# Editing an antibody Fv against a 5'(3')-deoxyribonucleotidase

Our target was a 5'(3')-deoxyribonucleotidase from Sphingobacteriaceae. The site spanned several loops and neighbouring helices, where many acidic side chains lay among a few basic ones and small hydrophobic patches.

Target sequence: MDEVLADTIGKFIALYEKRHNTKITINDFPGQEFHEVLPEAIRHTLREYINEPDFFRDIPVMEGAIPVVQQLHEKYDVYIVSAAMEFKYSMTAKLEWLNEHFPFISWTNIIFCGHKIVDVDIMIDDRVKNFVNFEGRKILFTSPHNLAVCNYQRADSWEEIGKLLL

Starting Fv sequences: VH: EVQLVQSGAEVKKPGSSVKVSCKASGGTSSLPVISWVRQAPGQGLEWMGVINAIYDLTDYAQKFQGRVTITADESTSTAYMELSSLRSEDTAVYYCARGRSRRYFSPFFYWGQGTLVTVSS VL: NFMLTQPHSVSESPGKTVTISCTRSSGKFGRPLNQWYQQRPGSAPTTVIYRGNVRPSGVPDRFSGSIDSSSNSASLTISGLKTEDEADYYCQSYDLSLRATVFGGGTKLTVL

In silico complex, binder last:
Amino acid sequence: MDEVLADTIGKFIALYEKRHNTKITINDFPGQEFHEVLPEAIRHTLREYINEPDFFRDIPVMEGAIPVVQQLHEKYDVYIVSAAMEFKYSMTAKLEWLNEHFPFISWTNIIFCGHKIVDVDIMIDDRVKNFVNFEGRKILFTSPHNLAVCNYQRADSWEEIGKLLL
Amino acid sequence: EVQLVQSGAEVKKPGSSVKVSCKASGGTSSLPVISWVRQAPGQGLEWMGVINAIYDLTDYAQKFQGRVTITADESTSTAYMELSSLRSEDTAVYYCARGRSRRYFSPFFYWGQGTLVTVSS
Amino acid sequence: NFMLTQPHSVSESPGKTVTISCTRSSGKFGRPLNQWYQQRPGSAPTTVIYRGNVRPSGVPDRFSGSIDSSSNSASLTISGLKTEDEADYYCQSYDLSLRATVFGGGTKLTVL
């Protein structure tokens, strides 16, 4: 969900720069987590913001996600998987966000979890750690934190996902 | 397919301002992240700045800080670049460009046709 | 805060291979952040290589890109040169700390 359907890092950057009237310096080639893109000094602020009850409620949808996921829904059994248990106050906001933007996805196909251990054929994710024990087809969705990763099939956009899977 | 259509050529006097428009159409039809790039006659490409229209965030190249203003009107899918205090060395073709996604680090897959701005007395 | 240095011009005969270099003056040159653009006279640039070595749909397979981390450089290679390849070629990267796009100075390719 985050960094694949929702522009979570873009919202954090915008919100931080607005509140602090400053520009954030972004780290080159961080590890597997999007917070590692950020300077160490402000990473605690990220955790504060993502624990705000409304942080996830109005995150902009990734360009092209709605129409492509709708077409995928017509061709495949689509599940939305989010590691929402890490941020317990985010679950209501994420559910309302999904109901607003992806109303064609049934609640039976929404999985809020800790570890993303799911029995599916294709996984689209921005975090390499979620692929480690996954046996199916892996598609790495491009995010600032995974730019240096080179050993997975990659898609930079939902348009590319559509070309790969439709 | 995303298309970027820019306003027509302009002739300006030194000390004045120019405002170039860039209208997006086709594709997913959003105007989320637009960069502006210029090219003086016989010279290379020079990045001027970017707007993320969703967050109303701008970043400008240091060379243009204080003279350039990039704005967007999402209702018309149009971005604008305004350059003030024009000099003869600002004579150039001005391009708008965007990637396939709204990420700052997306390659420029879509370019406008360019707008010639001539600054002369 | 870095520069991308390209040769000002290169020339080669039809059917031959040319390589255009792009050297980054400081900081690491990451493959995912490297693009190449082709610009014909009177036209807007077009992407011929992105993420260091990927061809967009419609770009001939005689175009290829690579990164050499030991020399901190990118290369665009065009094999089987055709007269239609005569153009200016721009290397591009990003200054992530300034969130800025950086272009190389451009290379004029002449096909003789």

I'll call binder residues heavy or light, so any residue without a chain label belongs to the target. Numbering runs sequentially along each chain and follows no antibody scheme. All the structures and effects here came from a prediction model, and real binding may differ.

## 1. Heavy S101K and heavy Y110A

Let's begin in CDR-H3, where heavy S101 grazed E63, D156 and S157, and heavy Y110 just reached E159. Replacing them with lysine and alanine was predicted to weaken binding greatly, so the start remained our working design.

The model could not place this variant with confidence, which left no new contacts to read. Lysine may have been too long for the space, but losing the tyrosine ring could also have mattered.

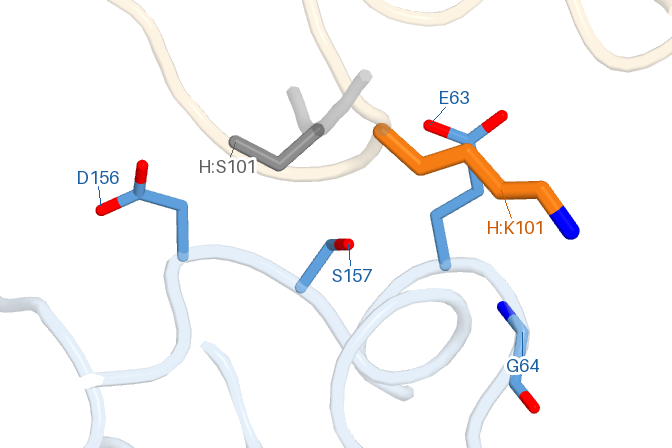
Heavy S101K is laid onto the earlier design's pose near E63, D156 and S157, with the old side chain gray, the new one orange and target residues blue. Here and below, any dashes link polar atoms that lie close in one sampled model; some don't hold up in repeat predictions, and the text doesn't count them.

## 2. Heavy R103Y

Further along that loop, heavy R103 formed salt bridges with E3 and D7 and rested against M62. Tyrosine here was expected to enhance affinity, and the edit entered the working design.

The tyrosine hydrogen-bonded to E3 and lay against T142, S143 and P144. Elsewhere, heavy P32, Y55 and S101 gained packing, while light R99 left I26. The added packing plausibly outweighed the lost charge pairing.

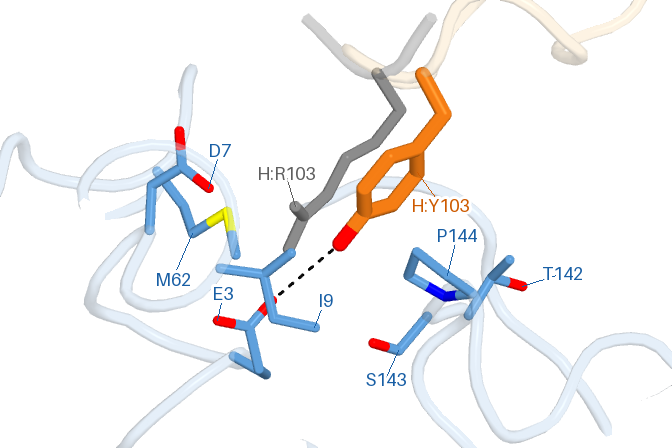
Heavy R103Y is shown with E3, D7, M62 and T142 to P144.

## 3. Heavy R102Q

With tyrosine next door, heavy R102 was now the residue pairing with E3 and D7, and it also touched M62. The glutamine version was more likely to bind, by the model, and was carried forward.

Glutamine kept only the M62 contact, which hardly explained a gain. The benefit may have arisen elsewhere, since heavy R100 acquired a salt bridge to E159 and light Y50 a hydrogen bond to E160.

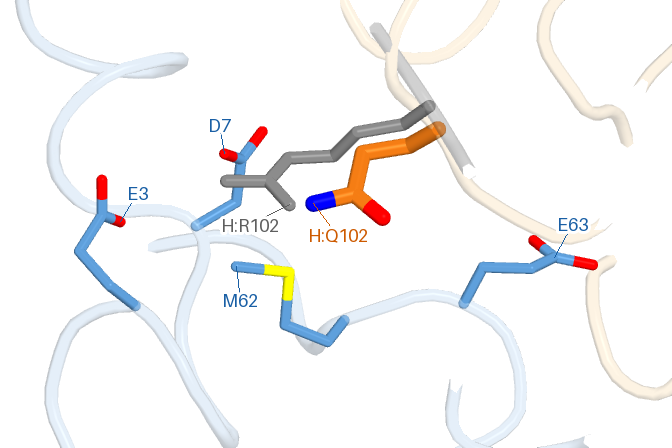
Heavy R102Q appears beside E3, D7, M62 and E63.

## 4. Heavy T28H

Over in CDR-H1, heavy T28 leaned on P67. Histidine left predicted binding about the same and was not kept.

The ring reached G64 as well as P67, but a little more contact in this spot apparently counted for little.

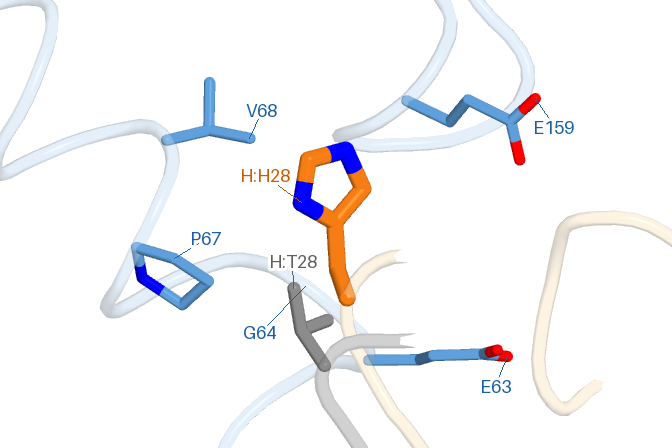
Heavy T28H is drawn near E63, G64 and P67.

## 5. Light R51K

In CDR-L2, light R51 lay against R154 and D156 and formed a salt bridge with the latter. The swap to lysine was expected to reduce affinity, so arginine stayed.

Lysine paired with both D156 and E160, but the R154 packing disappeared, as did the bond from light Y50 to E160. Charge alone seems to have been insufficient. Arginine's flat guanidinium group can stack against another arginine, which lysine cannot imitate.

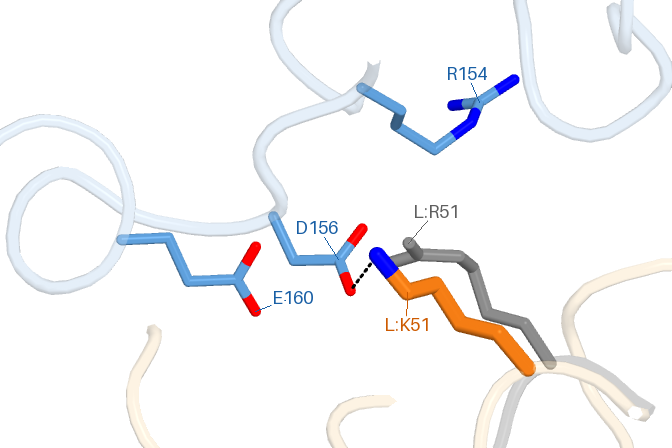
Light R51K is shown among R154, D156 and E160.

## 6. Heavy S29F and heavy Y55F

Heavy S29 in CDR-H1 had no lasting contact. Heavy Y55 in CDR-H2 nestled against G10, K11, A14 and P60, and hydrogen-bonded to D7 and the K11 backbone. With both changed to phenylalanine, the design was less likely to bind, by the model, and was set aside.

Heavy F29 touched E63, and heavy F55 kept its packing but lost the hydrogen bonds. Links from heavy R100 to E159 and light Y50 to E160 also went, despite small gains elsewhere. I suspect the missing hydroxyl, although neither edit was tested alone.

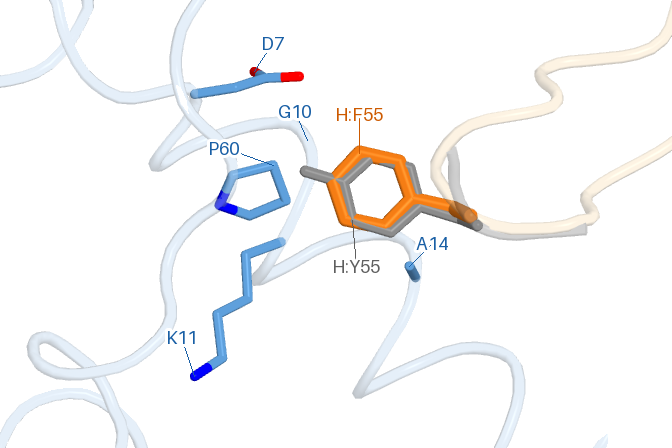
Heavy Y55F is drawn with D7, G10, K11, A14 and P60.

## 7. Heavy R100S and heavy Y104R

Back in CDR-H3, heavy R100 packed and paired with E159, close to the like charge of K163, while heavy Y104 brushed I26. These edits were predicted to weaken binding, and the working design stood.

Neither new side chain held a steady contact, and light K28 and Y50 lost their hold on F29 and E160. Serine was probably too short to reach E159, and arginine may have suited hydrophobic I26 poorly. Either could have caused the loss.

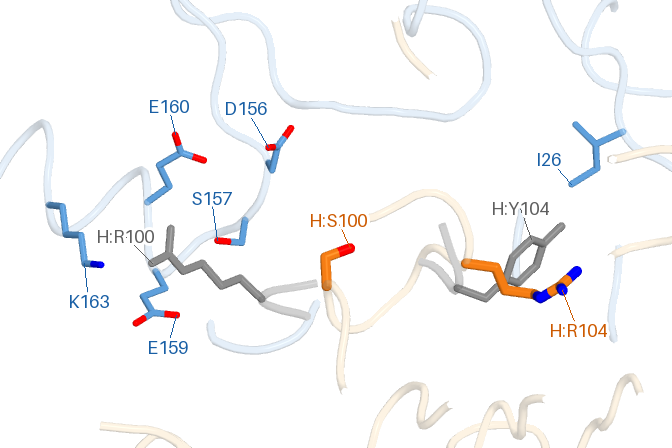
Heavy R100S and heavy Y104R appear with I26, E159, E160 and K163.

## 8. Heavy R100Q and light A100V

This design changed the same partner of E159, together with light A100, a CDR-L3 residue with no stable target contact. Expected affinity hardly moved, and neither edit was retained.

Glutamine still lay against E159, while valine found no partner. Perhaps losing the salt bridge was balanced by easing the repulsion from K163.

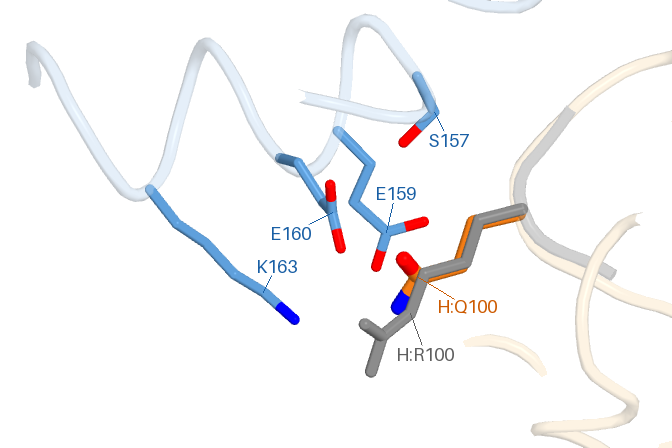
Heavy R100Q is shown near S157, E159, E160 and K163.

## 9. Heavy Y104F and light N53D

Heavy Y104 only skimmed I26, and light N53 in CDR-L2 made no consistent contact. Together, the edits were predicted to strengthen binding, and both joined the working design.

Phenylalanine still skimmed I26, aspartate stayed clear of the target, and heavy Q102 gained packing against D7. These contacts did not really explain the improvement or tell us which edit supplied it.

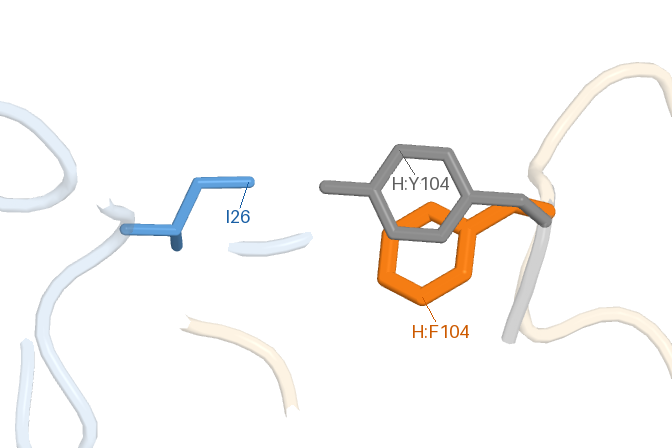
Heavy Y104F is drawn beside I26.

## 10. Heavy R100Q

Here the edit came alone, with heavy R100 still bridging to E159 near K163. By the model, the result was about as likely to bind as the working design, which kept its arginine.

Glutamine packed against E159 and hydrogen-bonded to it. That suggests a long polar side chain could serve here without a positive charge.

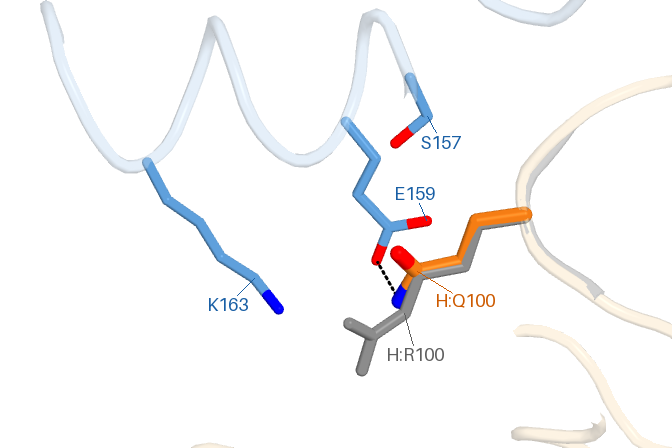
Heavy R100Q appears with S157, E159 and K163.

## 11. Light L33P and light Y50F

Light L33 in CDR-L1 touched L147, and the framework residue light Y50 both packed against E160 and hydrogen-bonded to it. The pair of edits made no clear difference to predicted binding and was dropped.

Proline preserved the L147 contact, though neighbouring light P32 lost its own. Phenylalanine gave up E160 and merely grazed D156. That hydrogen bond therefore looked dispensable, a caution against leaning on it to explain earlier designs.

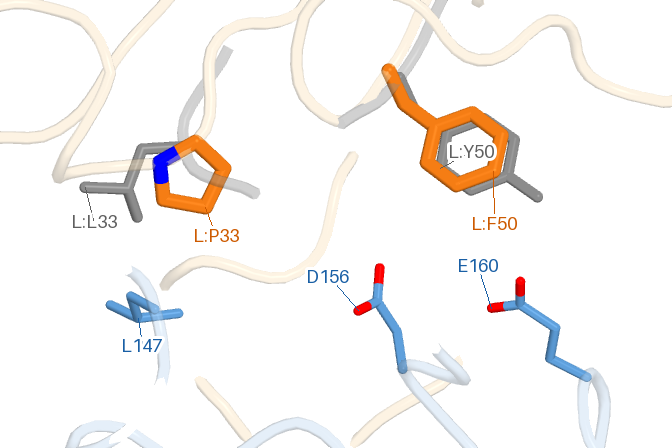
Light Y50F and light L33P are shown with L147, D156 and E160.

## 12. Heavy P32A and heavy Y103R

Heavy P32 in CDR-H1 rested on E63, while heavy Y103 hydrogen-bonded to E3 and touched P144. Alanine and arginine together were expected to enhance affinity, and this became the working design.

Alanine made only faint contact with E63. Arginine recovered its salt bridges to E3 and D7 and its M62 packing, and bonded to the backbones of E3 and T142. Heavy Q102 traded D7 packing for a bond to the V61 backbone.

Recall that the opposite edit had been favored in design 2, when heavy 102 was also arginine. With glutamine there, heavy R103 may have had the acidic pair to itself. The alanine could also have contributed, however.

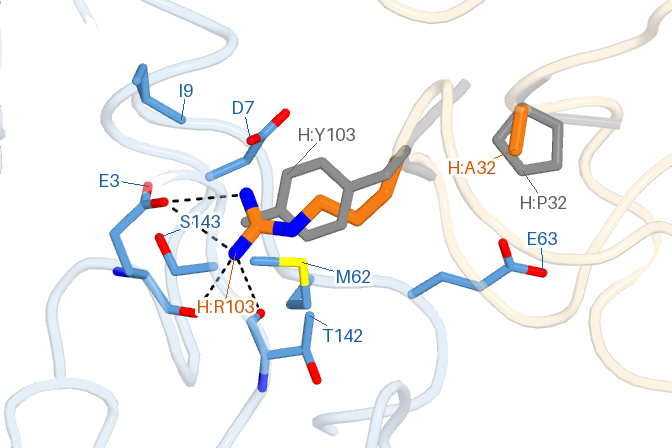
Heavy Y103R and heavy P32A are drawn with E3, D7, M62, E63 and T142.

## 13. Light G30V

Light G30 in CDR-L1 had no persistent partner. With valine, expected affinity was essentially unchanged, so glycine remained.

Valine just reached L147, and light P32 picked up R154, additions that were apparently too marginal to matter.

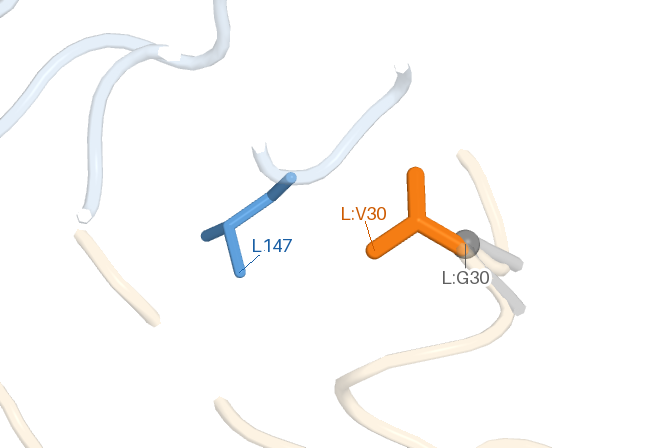
Light G30V is shown next to L147.

## 14. Heavy S101K and heavy R103Y

Heavy S101 lightly touched E63, D156 and S157, while heavy R103 engaged E3, D7, M62 and T142. Editing both made the design far less likely to bind, by the model, and neither edit was adopted.

Lysine pressed against F141, D156 and S157 and bonded to the T142 backbone. Tyrosine only brushed T142 and L147, and heavy R100, Q102 and F105 each lost some packing. Both designs containing heavy S101K fared very poorly, so lysine may have displaced the loop, though it was never tested alone.

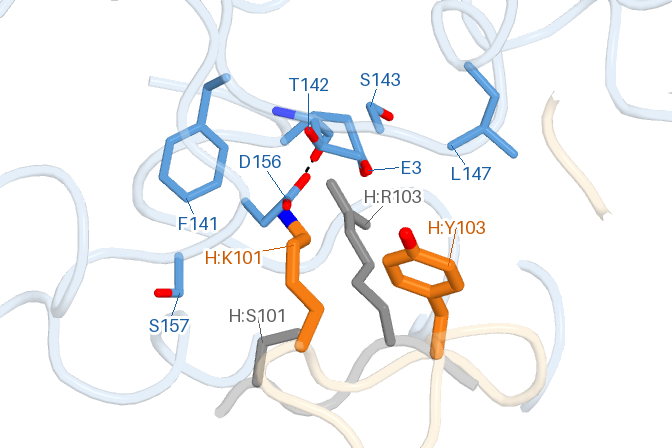
Heavy R103Y and heavy S101K appear with E3, F141, T142, L147, D156 and S157.

## The final design and what the target wanted

Design 12 was the best overall, with a confidently modelled interface and predicted binding far stronger than at the start. It carried heavy P32A, heavy R102Q, heavy Y104F and light N53D, with heavy 103 back at arginine.

Final Fv sequences: VH: EVQLVQSGAEVKKPGSSVKVSCKASGGTSSLAVISWVRQAPGQGLEWMGVINAIYDLTDYAQKFQGRVTITADESTSTAYMELSSLRSEDTAVYYCARGRSQRFFSPFFYWGQGTLVTVSS VL: NFMLTQPHSVSESPGKTVTISCTRSSGKFGRPLNQWYQQRPGSAPTTVIYRGDVRPSGVPDRFSGSIDSSSNSASLTISGLKTEDEADYYCQSYDLSLRATVFGGGTKLTVL

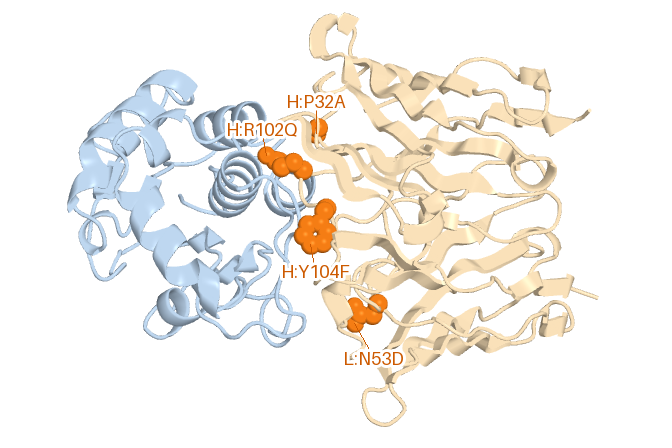
The whole final complex shows the target in pale blue, the binder in pale orange and side chains that differ from the start as orange spheres.

The predictions favored well-placed arginines facing the target's acids: heavy R103 at E3 and D7, heavy R98 at E63, and light R51 at D156 and E160. They preferred glutamine to arginine at heavy 102 and accepted either at heavy 100, against E159.

Around these, the favored design set heavy Y55 against G10, K11, A14 and P60, heavy F104 against I26, and heavy F105 and light L33 against L147. Heavy D59 paired with K23 and light R99 with E17, although these, like heavy R98 and F105, were never varied.

The predictions argued against lysine at light 51. On the less certain evidence of paired edits, they also favored keeping heavy 101 small, retaining the hydroxyl of heavy Y55, and avoiding a short side chain at heavy 100 combined with arginine at heavy 104. Even on this acidic surface, positive charge seemed to help only where the side chain also fitted.